Client: The target is a peptidyl-prolyl cis-trans isomerase from Pseudomonadota: MKELPVDQGTRVTLHFALKFSDGEVIDSTFEKEPATLEIGDDNLPENFEAYLMGMKAGDRNSYEVPPEKAFGQHNPNNVQTFKRSEFSADMVLEKGVMISFADARQSELPGVVSRVEGDQVEVDFNHPLAGRTLTFEVEIIDVEPVGQSH

The starting nanobody, numbered sequentially along its chain, is: EVQLVESGGGLVQPGGSLRLSCAASGRVLIISRMAWYRQAPGKGRELVAGISLLGARKYADSVKGRFTISRDNAKNTLYLQMNSLRPEDTAVYYCAAVNYDDRTGSGFREEDFDYWGQGTLVTVSS

Predicted starting complex, target first:
């Protein structure tokens, strides 16, 4: 029987790992049960889904994912500097703390304190993985067609 | 330290729908796995649904086809769309998460999650 390739309308059972370029693991199924997802149902980001297309059960690949295909480029214009006085006095501000800013035109926007020096507080509104090249490791376990009418 | 806050619970009639949200905040920004658990009166806490950073999902059999888990990685927010609600779905719903720098990427068992919200009550009753 010919193995079905990953394509639109398939359900895929796979192991995957997402890692930093130095091999540090961000997320992985390899030590546990494989995951199941459906191609084309918007569960997986489109650029990551594209790496799976055409793979068949038993295939194993490792992909280097540049920022523009992962979580985006780091945009230095999304890093803003504030004075400590712009925050309430009881707010703990230190590197790595996530805070939310209300924007009158838009919904709340999370940012991460990236630096505190004197009365200057630098806040980075980029996605935490923006600007990072990541490794996407994949092993396809099974591919099956999704659903049918009648 | 990650803080999780659930919202969206309430009273709904059988057959109705609710959408739960869970906002993550605090230090650390890469939450590798998130899940919804629930605890009905007199019962233990059970997995409802889990989702990985890249969107791989797991559902309890009792909710498959009715509930949909999703996450917005840019907002560090977890969602649970609950459709076709039944009285047995009545429970306190908890958000759970694993932070990447804790490196406990073991799956969707209760002991695999380091951070828990305080819960939001969902009551399904006529």
């Amino acid at each position: 029987m010919k193995e079905l390739p990953v394509d639109q309308g398939t359900r895929v059972t796979l192991h995957f790992a997402l890692k930093f370029s130095d091999g540090e693991v961000i997320d992985s199924t390899f030590e546990k049960e494989p995951a199941t997802l459906e191609i084309g149902d918007d569960n997986l980001p489109e650029n990551f889904e594209a790496y799976l297309m055409g793979m068949k059960a038993g295939d194993r690949n490792s992909y280097e994912v540049p920022p523009e295909k992962a979580f985006g480029q780091h945009n230095p214009n999304n890093v803003q500097t504030f004075k400590r006085s712009e925050f309430s006095a009881d707010m703990v501000l230190e590197k790595g703390v996530m805070i939310s800013f209300a924007d009158a035109r838009q919904s709340e926007l999370p940012g991460v304190v990236s630096r505190v020096e004197g009365d200057q507080v630098e806040v980075d509104f980029n996605h935490p993985l923006a600007g990072r090249t990541l490794t996407f490791e994949v092993e396809i376990i099974d591919v099956e067609p999704v659903g049918q009418s009648h | 330290e990650v803080q999780l806050v659930e919202s969206g619970g309430g009273l709904v009639q059988p057959g109705g729908s609710l959408r739960l949200s869970c906002a993550a905040s605090g230090r650390v920004l890469i939450i590798s796995r998130m899940a919804w658990y629930r605890q009905a009166p007199g019962k233990g806490r059970e997995l409802v649904a889990g989702i990985s950073l890249l969107g791989a999902r797991k559902y309890a059999d009792s909710v498959k086809g009715r509930f949909t888990i999703s996450r917005d990685n840019a907002k560090n927010t977890l969602y649970l769309q609950m459709n076709s609600l039944r009285p047995e779905d009545t429970a306190v719903y908890y958000c759970a998460a694993v932070n990447y720098d804790d490196r406990t990427g073991s799956g969707f068992r209760e002991e695999d999650f380091d951070y828990w919200g305080q819960g939001t009550l969902v009551t399904v009753s006529s």

Consultant: Every structure and binding outcome here is predicted, not measured.

Client: The first step changes the binder's L to R at position 53, L to Y at 54 and K to H at 58. L53 contacts target D27, L54 nestles among target F16, L18, F48 and F136, and K58 grazes target E33. Does this do anything to binding?

Consultant: Yes, it is predicted to weaken it, so we keep the starting design. The variant has no reliable pose. Tyrosine's hydroxyl may suit that hydrophobic pocket poorly, but any of the replacements could be responsible.

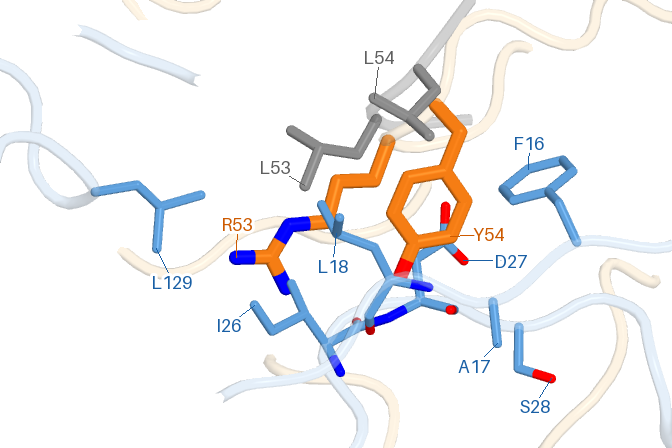
L to Y at 54 and L to R at 53, overlaid on the earlier pose near target F16, L18 and D27, with old side chains gray, new ones orange and target residues blue. Dashes in these pictures mark polar contacts in a single prediction; some don't hold up in repeat predictions, and the text doesn't count them.

Client: Rate S to D at position 32, L to F at 54 and R to K at 57. S32 lies against target D27, L54 fills the pocket, and R57 hydrogen-bonds to target N43.

Consultant: Negative for predicted affinity, with no trustworthy pose. Aspartate may repel target D27, or phenylalanine may crowd the pocket; their effects aren't separated.

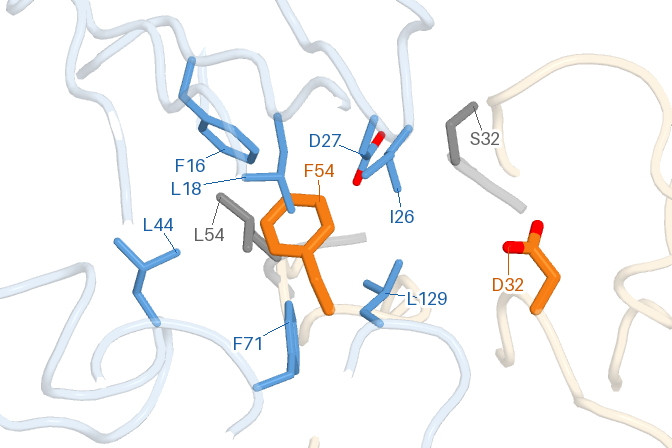
L to F at 54 and S to D at 32, near target F16, L18 and D27.

Client: Binder G26 forms a backbone-to-backbone hydrogen bond with target M98. Does G to A at position 26 cost us anything?

Consultant: Yes, predicted binding drops. The pose is uncertain, but that bond may need a backbone shape that glycine adopts more easily.

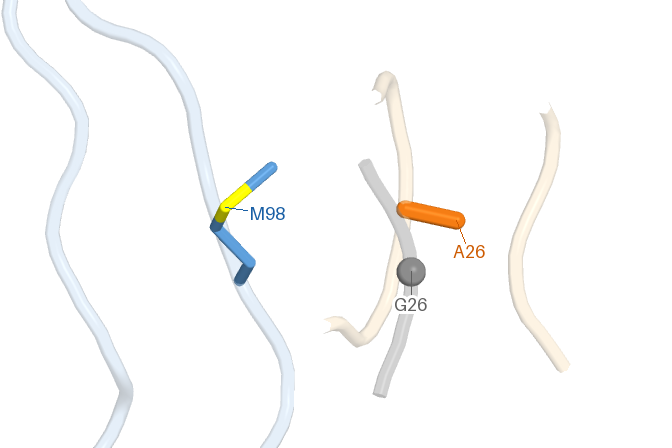
G to A at 26, beside target M98.

Client: True or false: N to V at position 99, which has no consistent target contact, would boost affinity.

Consultant: False; predicted affinity stays about level, and we keep N99. The variant can't be placed confidently, though there seems to be little contact here to lose.

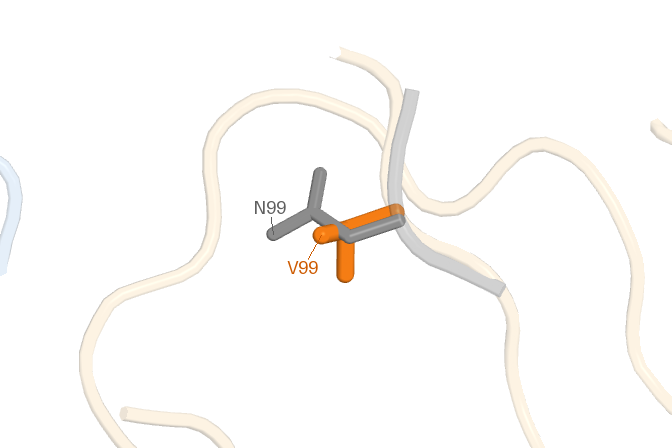
N to V at 99, with no target residue close enough to draw.

Client: Binder L29 only brushes target G96 and P128. Does L to Y at position 29 do anything at all?

Consultant: Not really, it's predicted to be neutral and isn't kept. Tyrosine skims the same residues. A salt bridge appears between binder D112 and target K32, without evident benefit.

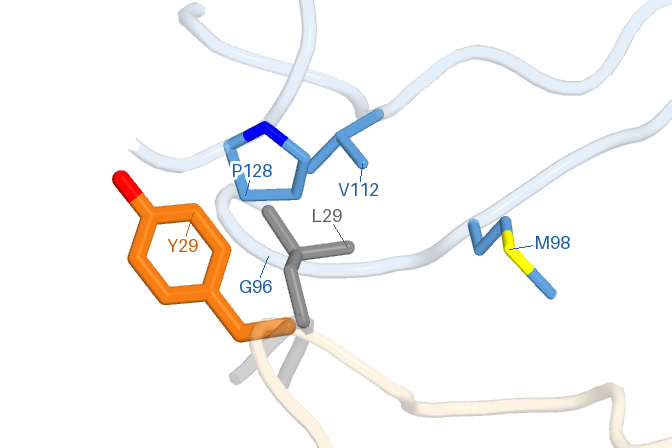
L to Y at 29, near target G96 and P128.

Client: Rate L to G at position 29, S to V at 32 and S to F at 106. L29 makes those glancing contacts, S32 rests on target D27, and S106 just reaches target K32.

Consultant: Strongly positive in the predictions, making this the best design so far. V32 sits against target I26 and D27, while F106 spreads over target V25, D27, S28 and E31. Binder R103 also gains hydrogen bonds to the backbone of target V25 and I26. Burying this stretch under nonpolar side chains probably helps, though this step credits no single replacement.

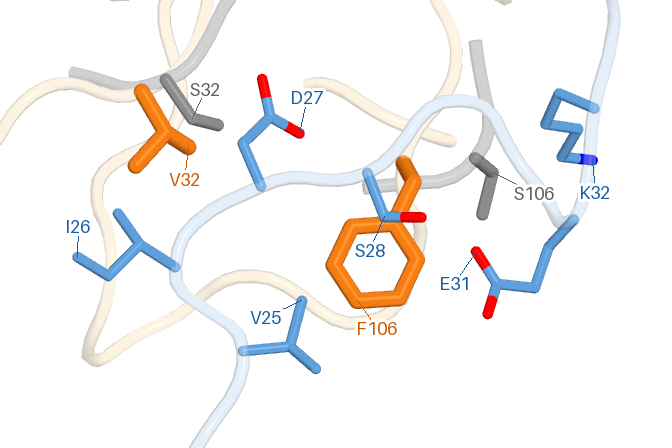
S to F at 106 and S to V at 32, along target V25, I26, D27, S28 and E31.

Client: In that design, binder R109 sits near the likewise positive target K32. Does R to E at position 109 cost us anything?

Consultant: No, it gains predicted binding and joins the best design so far. E109 makes no stable contact in this model, so relief of repulsion is the likely reason.

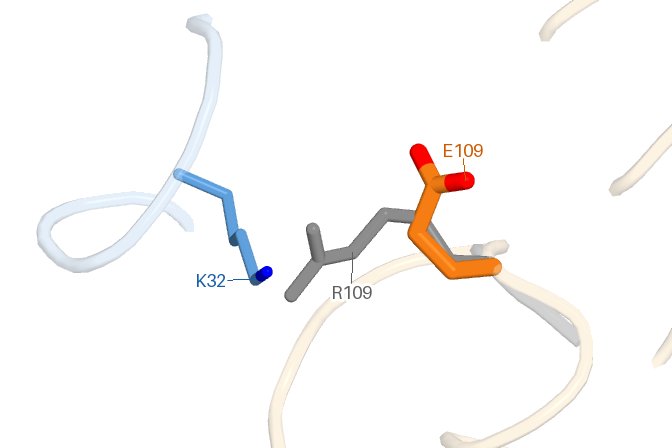
R to E at 109, near target K32.

Client: Binder L53 now leans on target F71. True or false: L to W at position 53 would boost affinity.

Consultant: False; predicted affinity falls sharply. Tryptophan reaches target L18, F71, H127 and L129, but binder R27 loses target V97, and binder I30 loses target P128. The bulky ring may push the neighboring CDR1 loop out of place.

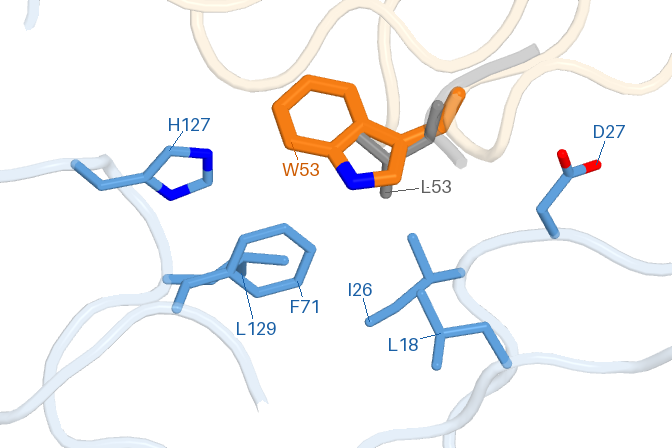
L to W at 53, among target L18, F71, H127 and L129.

Client: Take G to N at position 29, F to H at 106 and G to R at 107. The glycines graze target P128 and K32 respectively, and F106 covers the patch around target S28. Does binding change?

Consultant: Yes, it is predicted to weaken greatly. H106 holds no steady contact, while N29 and R107 merely skim the target. Binder R27, I30 and R57 also lose packing. Losing the phenyl ring plausibly contributes, but the glycines' flexibility may matter too.

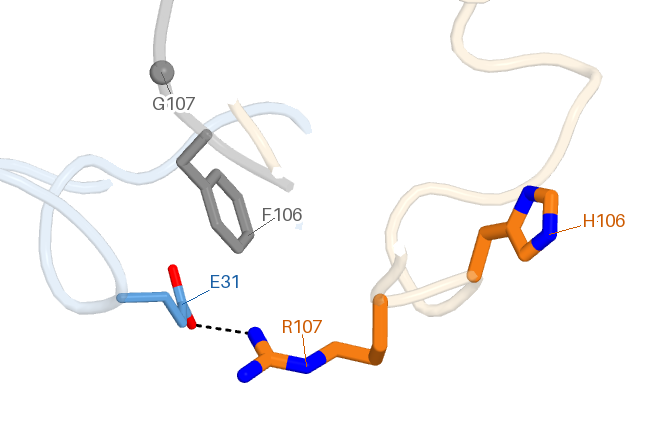
F to H at 106 and G to R at 107, near target E31, with the old binder overlaid on the new pose.

Client: Rate F to V at position 106 alone, where the ring contacts target V25, D27, S28 and E31.

Consultant: Negative, by the prediction. Valine retains only target S28. This isolates position 106 and suggests that being hydrophobic isn't enough without the breadth to span the patch.

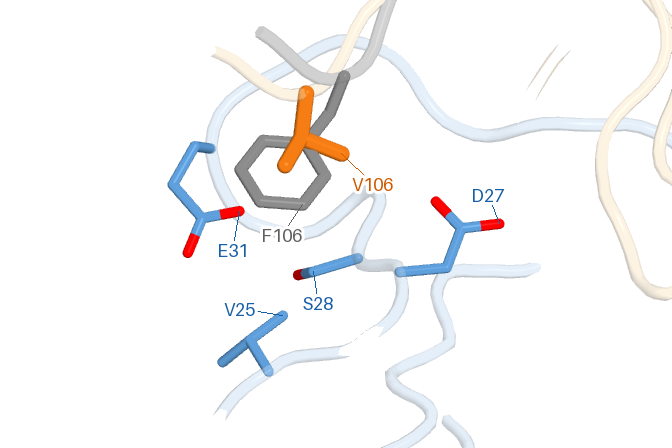
F to V at 106, beside target V25, D27, S28 and E31.

Client: Binder V32 touches target I26 and D27. Does V to K at position 32 cost us anything?

Consultant: Yes, some modelled binding is lost. Lysine touches target D27 without forming a salt bridge and gives up target I26, while binder R103 loses its bond to target V25. A compact nonpolar group seems to fit better.

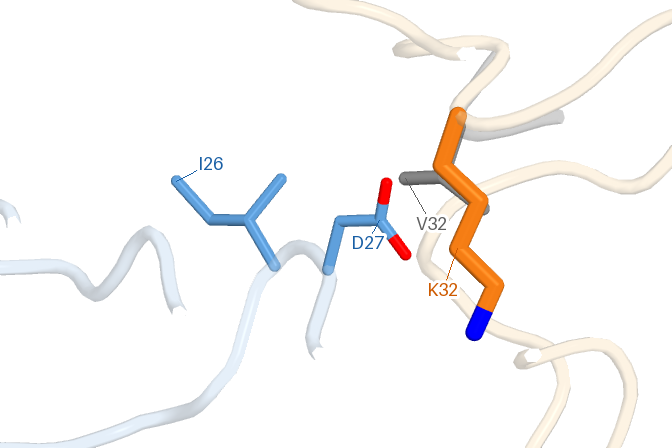
V to K at 32, beside target I26 and D27.

Client: Binder S52 hardly reaches target F16 and D27. True or false: S to R at position 52 would boost affinity.

Consultant: True, predicted affinity goes up, and R52 enters the best design so far. It lies against target F16 and T29, forms a salt bridge with target D27 and hydrogen-bonds to the backbone of target S28. Binder R57 adds a backbone hydrogen bond to target N43. Arginine's length probably lets it combine packing with charge pairing.

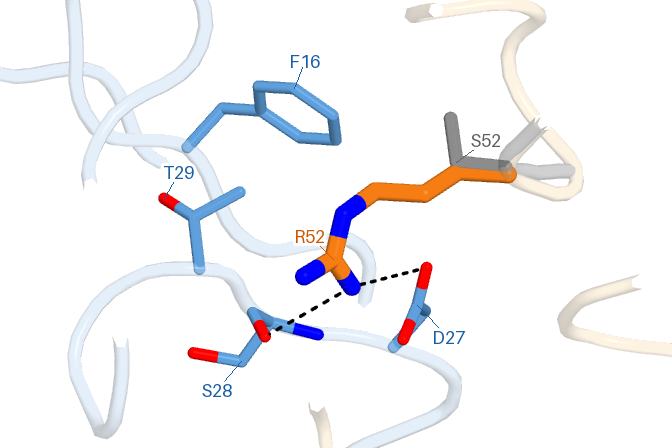
S to R at 52, among target F16, D27, S28 and T29.

Client: Binder Y100 rests on target F20 and I26 and hydrogen-bonds to target E24. Does Y to R at position 100 do anything?

Consultant: Not really; computed binding is about the same, so Y100 stays. Arginine pairs with target E24, bonds to the backbone of target V25 and still touches target I26. Binder R103 gains a bond to target I26, while binder F106 loses target D27. Polar gains may offset lost packing.

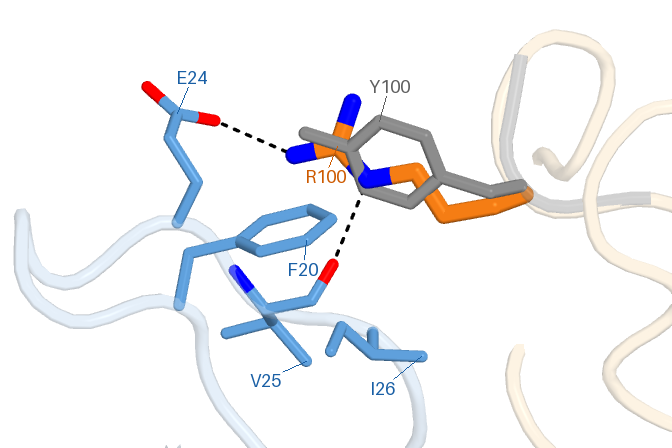
Y to R at 100, near target F20, E24, V25 and I26.

Client: Rate V to S at position 32, K to E at 58 and F to S at 106. V32 and F106 cover the stretch around target D27, and K58 now forms a salt bridge with target E33.

Consultant: Negative for expected affinity. S32 loses target I26, E58 loses target E33, and S106 offers just a hydrogen bond to the backbone of target S28. Binder R52 and R103 also lose bonds to the target backbone. Reduced packing and the reversed charge probably outweigh gains elsewhere, including a salt bridge from binder K75 to target E108.

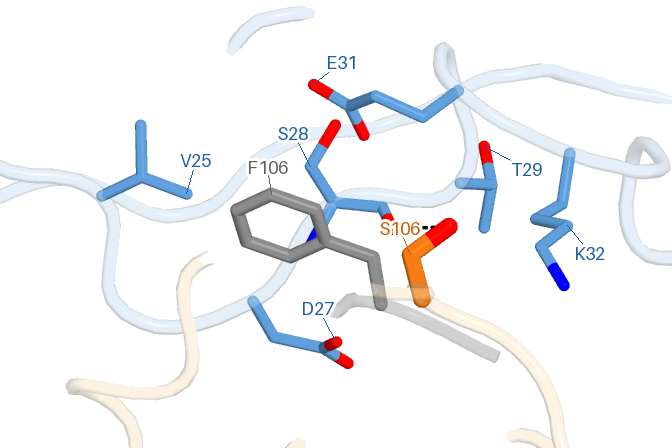
F to S at 106, near target V25, D27, S28 and E31.

Client: Consider L to K at position 54, F to L at 106 and E to D at 109. L54 occupies the hydrophobic pocket, F106 covers its patch, and E109 now pairs with target K32. Is there a cost?

Consultant: Yes, a large loss of predicted binding. K54 leaves target F16, L18 and F136, lying against target P45, F48 and F71 and bonding to the backbone of target A70. L106 keeps only target E31, and binder V32 loses target D27. D109 preserves the salt bridge, so the likelier causes are a charge at the pocket and the missing ring.

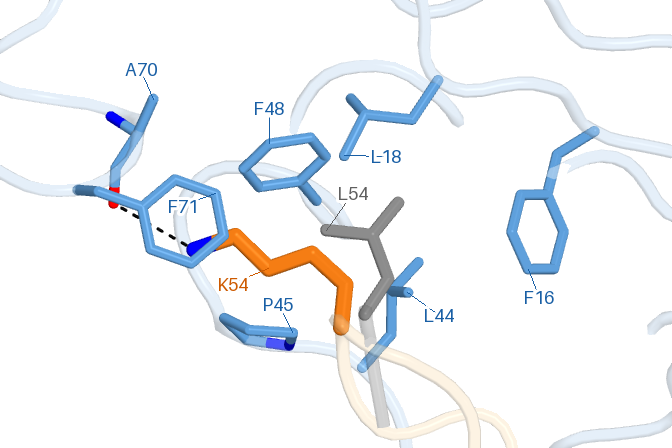
L to K at 54, among target F16, L18, P45, F48, A70 and F71.

Client: Which design ranks highest overall?

Consultant: The one carrying G29, V32, R52, F106 and E109, which has a confidently modelled interface and is predicted to bind far better than the start: EVQLVESGGGLVQPGGSLRLSCAASGRVGIIVRMAWYRQAPGKGRELVAGIRLLGARKYADSVKGRFTISRDNAKNTLYLQMNSLRPEDTAVYYCAAVNYDDRTGFGFEEEDFDYWGQGTLVTVSS

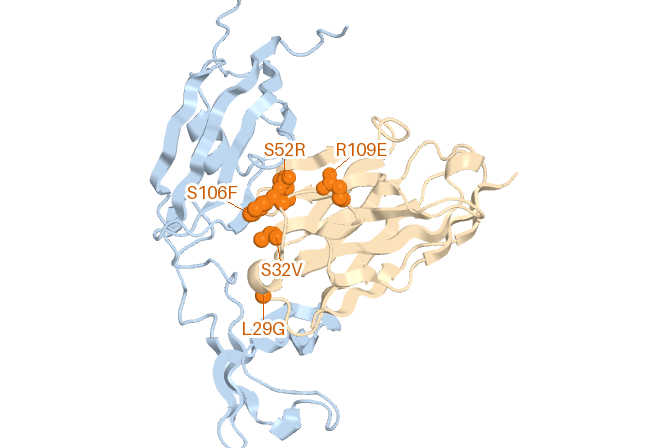
The final complex, with the target pale blue, the binder pale orange and side chains that differ from the start as orange spheres.

Client: What does this target want from a binder?

Consultant: The predictions favor covering the target's stretch from V25 to E31 with a broad aromatic ring at binder position 106, a compact nonpolar residue at 32 and an arginine at 52, which joins binder R33 in pairing with target D27. They also favor an acid over arginine at 109, near target K32. Leucine at 54 in the hydrophobic pocket and lysine at 58 opposite target E33 look worth keeping, though neither is varied alone. Position 100 accepts tyrosine or arginine.

They argue against alanine for glycine at 26, tryptophan's bulk at 53, lysine at 32 and smaller side chains at 106, and, less directly, against a charge at 54.